A helical minibinder against a putative ATP-dependent zinc protease domain

This site posed a problem of mixed chemistry. Leucines and other nonpolar groups lay among acidic and basic side chains and exposed backbone, so a binder had to cover the greasy patches while supplying partners for the polar groups it shielded from water. The target was a putative ATP-dependent zinc protease domain-containing protein from Pseudomonadota, and the binder was a three-helix miniprotein of 68 residues.

Target sequence: MLVVGWQERVDLPLLGLTNLKAKIDTGARTSALHATEIVTFERDGMPWVHFHTRFDDDARDTDVECPILERRDVKNTSGIPETRIVIRTKLRIASRLWRIDLSLTERSEMKFRMIVGRTALRRHSILVNPSKRNLTTPTSAGAPDRKRTAT

Starting binder: SWLLIQIEFASMKFLKRMLERLEMLLRKVRRRKRESAGDSEKQRELSEMERELEEIIAMVRRAMRRKQ

All structures and effects described here came from computation, not from experiment. Each design was made from, and compared with, the best one so far, called the template. Replacements always refer to the binder.

The first design, F14->N, replaced a helix 2 ring that packed against the target's L15, V64 and E65. It was predicted to bind more weakly. The asparagine hydrogen-bonded to E65, but the packing disappeared, as did the hydrogen bonds from the binder's S11 to E65. A small amide was probably a poor substitute for a broad nonpolar surface.

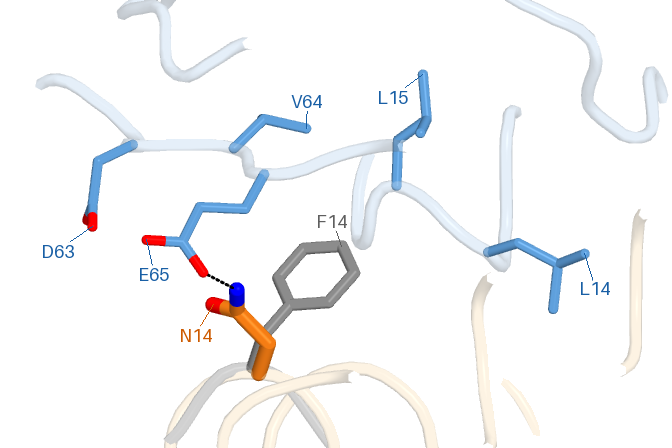
F14->N beside target L15, V64 and E65, with the old side chain gray, the new one orange and target residues blue. In every panel, a dashed line is a polar contact in that particular model; a bond that most other predictions lack is treated as absent in the text.

S11->T/R32->Y/L46->G/E52->D altered the loop serine bonded to target E65, an arginine near target R92, a leucine against target S95, and a glutamate paired with target K90. The result was a large predicted loss. No reliable binding arrangement emerged, and the blame could not be divided among the replacements.

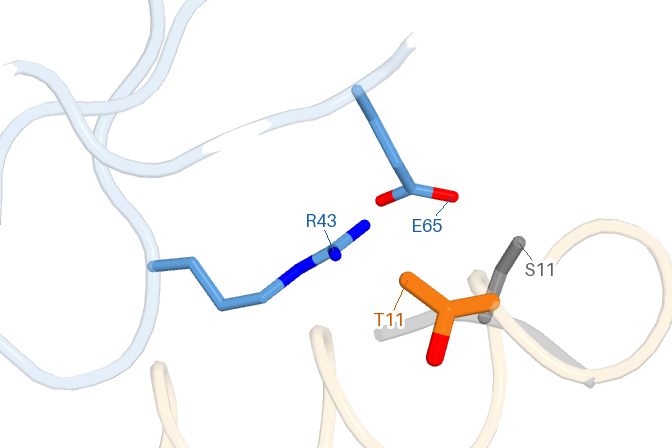
S11->T near target R43 and E65, superimposed on the template's pose.

In A10->S/F14->G/E45->Q/E52->R, the old alanine only grazed the target's R43, W48 and E65. F14 covered the patch at target L15, while E45 and E52 formed salt bridges with target R96 and K90. Predicted affinity decreased sharply. The binder could not be placed with confidence, plausibly because the ring and both acids had gone together.

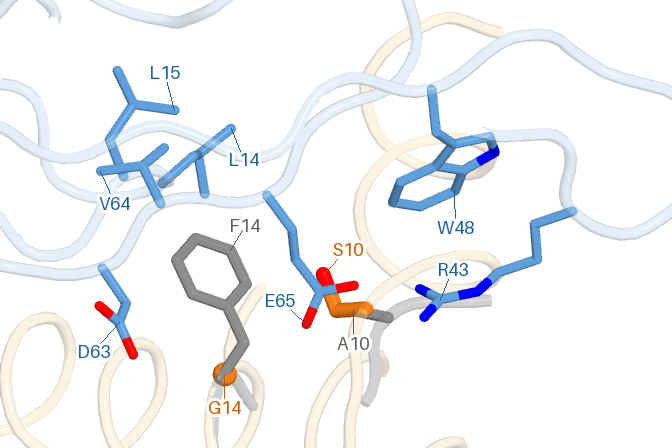
F14->G and A10->S overlaid on the template's pose, near target L15, W48, V64 and E65.

E45->L changed only the helix 3 glutamate that hydrogen-bonded to target S95 and paired with target R96. This design was predicted to bind far more weakly. Its placement was uncertain; leucine can make neither polar interaction, which suggested that they mattered here.

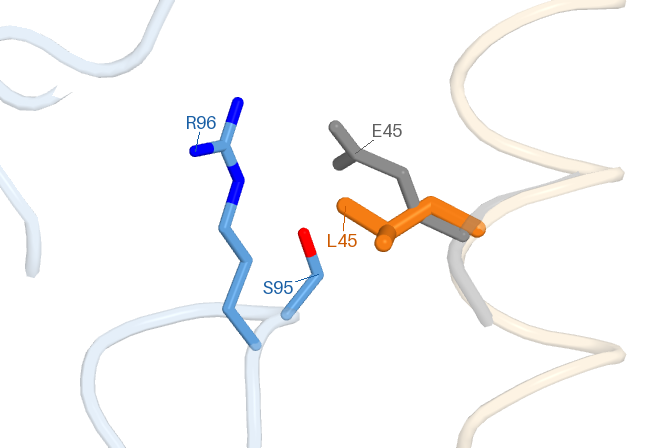
E45->L beside target S95 and R96, laid onto the template's pose.

M18->Y/R21->Q/L25->D/R32->V reworked helix 2, where M18 had touched target L14, R21 target G16 and T18, and L25 target P13 and R92, with R32 also near R92. A large predicted loss followed. The binder adopted a different pose, with Y18 against the target's V3 and L127, and D25 bonded to its N129, S131 and K132. These new contacts apparently did not make up for the original ones.

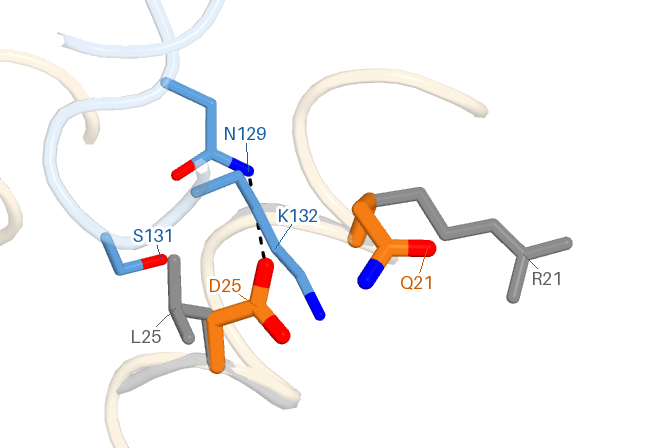
L25->D and R21->Q near target N129, S131 and K132, with the old binder laid onto the new pose.

K42->Q replaced a helix 3 lysine that just brushed target S95. Predicted affinity was essentially unchanged, and the template was retained. The glutamine made no persistent contact, suggesting that the lysine's charge had contributed little.

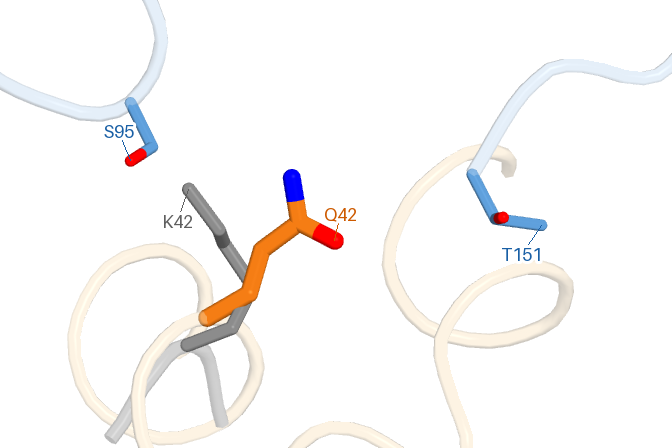
K42->Q with target S95 and T151.

S11->G/F14->G/R21->Q/E52->I removed side chains that met the target at E65, at L15 and V64, at G16 and T18, and at K90 and L97, respectively. Predicted affinity fell steeply. The model found no convincing pose. Besides deleting contacts, the glycines may have loosened the loop and the start of helix 2.

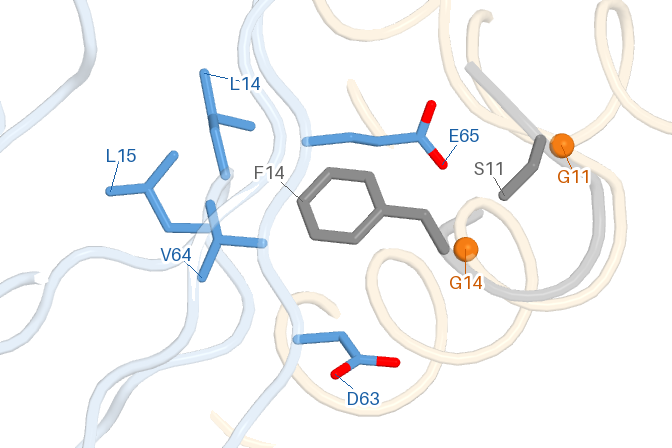
F14->G and S11->G near target L15, V64 and E65, superimposed on the template's pose.

R32->F exchanged the binder arginine that sat close to the like charge of target R92. It gave a large predicted loss. There was no dependable pose, and the contacts did not explain why removing an apparent repulsion should cost so much.

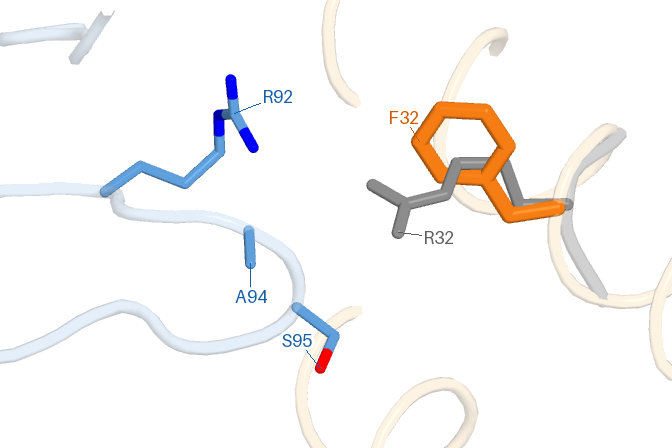
R32->F overlaid on the template's pose near target R92, A94 and S95.

Q6->I replaced a helix 1 glutamine that hydrogen-bonded to the backbone of target L14 and rested on target P67. The design was predicted to bind much more weakly. It had no well-defined placement. Isoleucine could offer packing but no side-chain hydrogen bond, and would probably leave that backbone group without a partner.

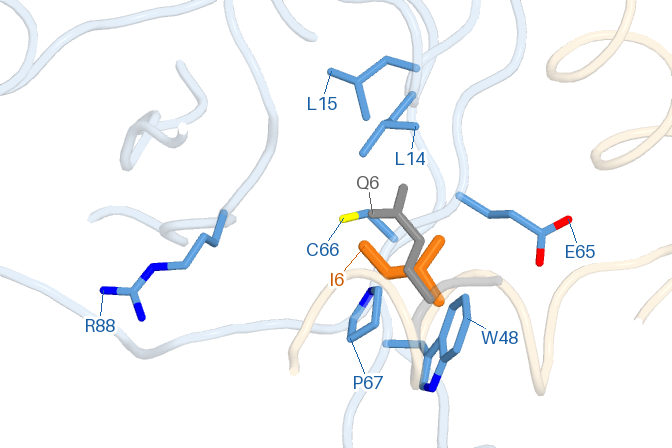
Q6->I near target L14 and P67, laid onto the template's pose.

F14->D put an acid in place of the ring covering target L15, V64 and E65. Predicted affinity decreased greatly. The aspartate scarcely reached target D63 and E65, and the binder's S11 again lost its bonds to E65. It likely fared worse than asparagine because it added charge repulsion to the loss of packing.

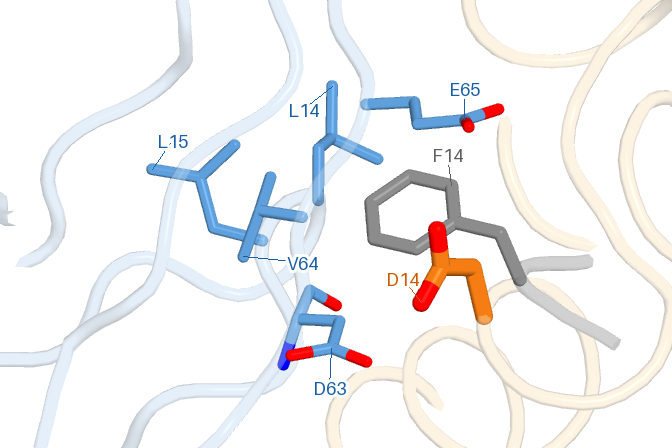
F14->D among target L15, D63, V64 and E65.

K42->L returned to the lysine that lightly touched target S95. This brought a predicted gain and became the template. The leucine made equally little contact, while the binder's K13 lost its salt bridge to target D63 and its L22 left target L14. The contacts did not account for the gain, though leucine may have stabilized the binder's helix.

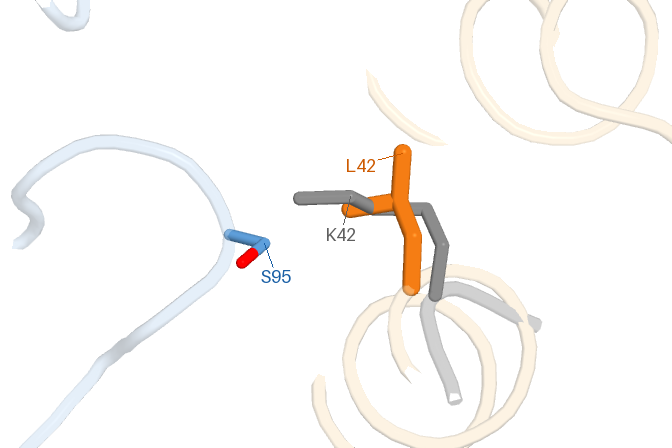
K42->L beside target S95.

E45->D shortened the acid that engaged target S95 and R96. Predicted affinity increased, and the replacement was carried forward with L42. Aspartate kept the R96 salt bridge but not the S95 hydrogen bond. Elsewhere, the binder's E41 gained a hydrogen bond to the backbone of target M1, and its I56 packed against target K90. Taken with the leucine result, this suggested that negative charge was what counted at position 45, and that the shorter acid let the helix sit better.

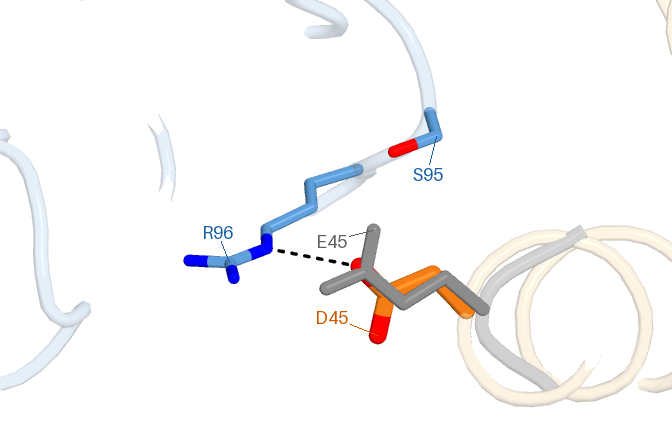
E45->D with target S95 and R96.

A10->N/L22->V/E41->H/M49->V changed the lightly engaged loop alanine, a leucine near target L14, the glutamate bonded to target M1, and a methionine lying across target R92, S95, R96 and L97. The outcome was a large predicted loss. No trustworthy complex was obtained. Valine's short reach and poor fit in helices may have contributed, but no single cause was isolated.

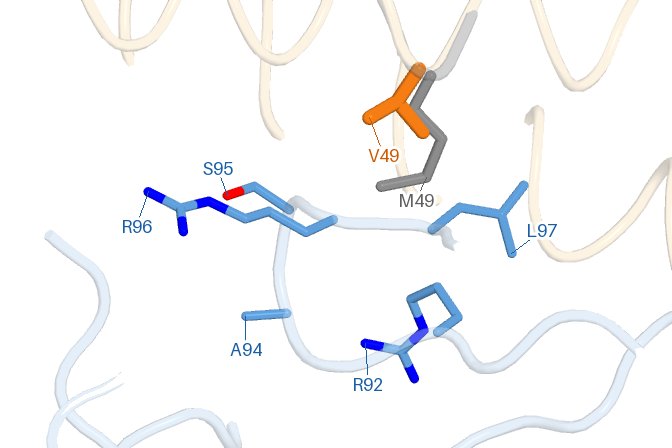
M49->V near target R92, S95, R96 and L97, superimposed on the template's pose.

E41->G removed only the side chain that hydrogen-bonded to the backbone of target M1. It was predicted to bind far more weakly. Glycine made no lasting contact, and the binder's Q6 and R17 shifted their interactions. Both the missing bond and a more flexible helix 3 could have been responsible.

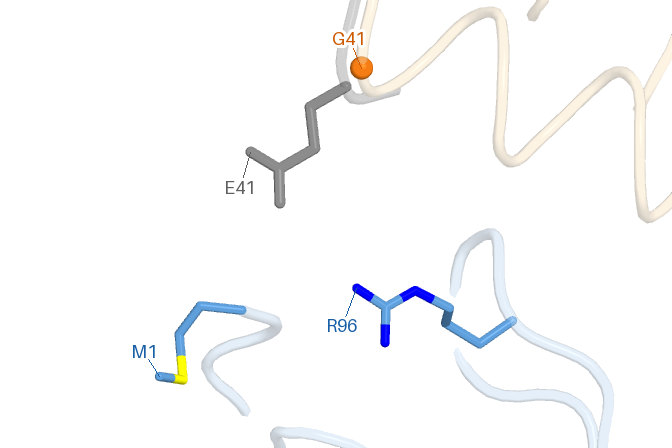
E41->G with target M1 and R96.

In I5->R/A10->M/R21->L/M49->W, the old isoleucine packed against target M46 and P67, and the alanine grazed target W48. The arginine lay on target G16 and T18, near the like charge of target R60, and the methionine spanned target R92 and S95 to L97. Predicted affinity dropped heavily. M10 and L21 gained packing, but R5 lost target P67, W49 lost target R96, and the binder's S11 lost its side-chain bond to target E65. Added nonpolar bulk seemingly did not compensate.

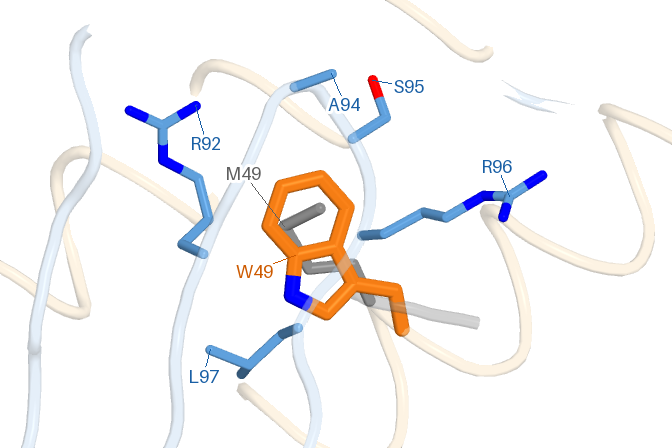
M49->W among target R92, S95, R96 and L97.

F9->H/A10->S/R21->K/M49->Q replaced a ring packed against target R43, D44, M46 and W48, along with the same alanine, arginine and methionine. The design was predicted to bind more tightly and became the template. H9 kept most of the packing and added a hydrogen bond to target D44, while S10 stayed marginal. K21 formed a salt bridge with target D61, which the binder's R17 now also reached. Q49 hydrogen-bonded to target R92 and to the backbone of target A94, S95 and R96. Adding polar partners while preserving packing probably helped, although no one replacement could be credited.

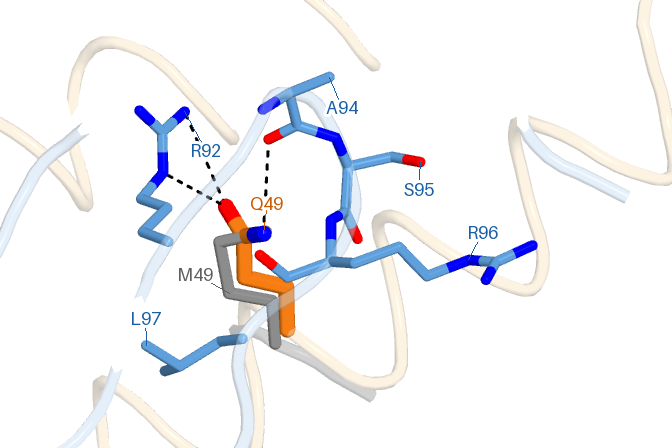
M49->Q beside target R92, A94, S95, R96 and L97.

That design, F9->H/A10->S/R21->K/K42->L/E45->D/M49->Q relative to the start, was the best overall. Its interface was modelled with confidence, and it was predicted to bind far more tightly than the starting binder.

Final binder: SWLLIQIEHSSMKFLKRMLEKLEMLLRKVRRRKRESAGDSELQRDLSEQERELEEIIAMVRRAMRRKQ

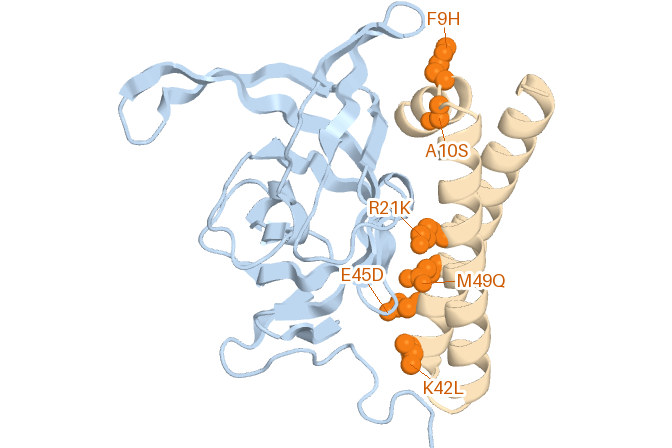
The final complex, with the target pale blue, the binder pale orange and side chains that differ from the start as orange spheres.

For this target, the predictions favored nonpolar packing interleaved with well-placed polar groups. The clearest preferences in the binder were a hydrogen-bonding glutamine at 6 for the target's L14 backbone, a large nonpolar ring at 14 over its L15 and V64, glutamate at 41 by its M1, and an acid at 45, preferably aspartate, facing its R96. Leucine was favored at 42 and arginine over phenylalanine at 32, for unclear reasons. Histidine at 9, lysine at 21 and glutamine at 49 suited their polar surroundings, but were supported only as a group, together with serine at 10.

The binder's W2, L3, M18, L25 and L53 supplied further packing, while its S11, R17 and E52 met the target's E65, D61 and D63, and K90, respectively; none was tested alone. The predictions argued against small polar or acidic residues at 14, glycine at 41, and purely nonpolar side chains at 6 or 45.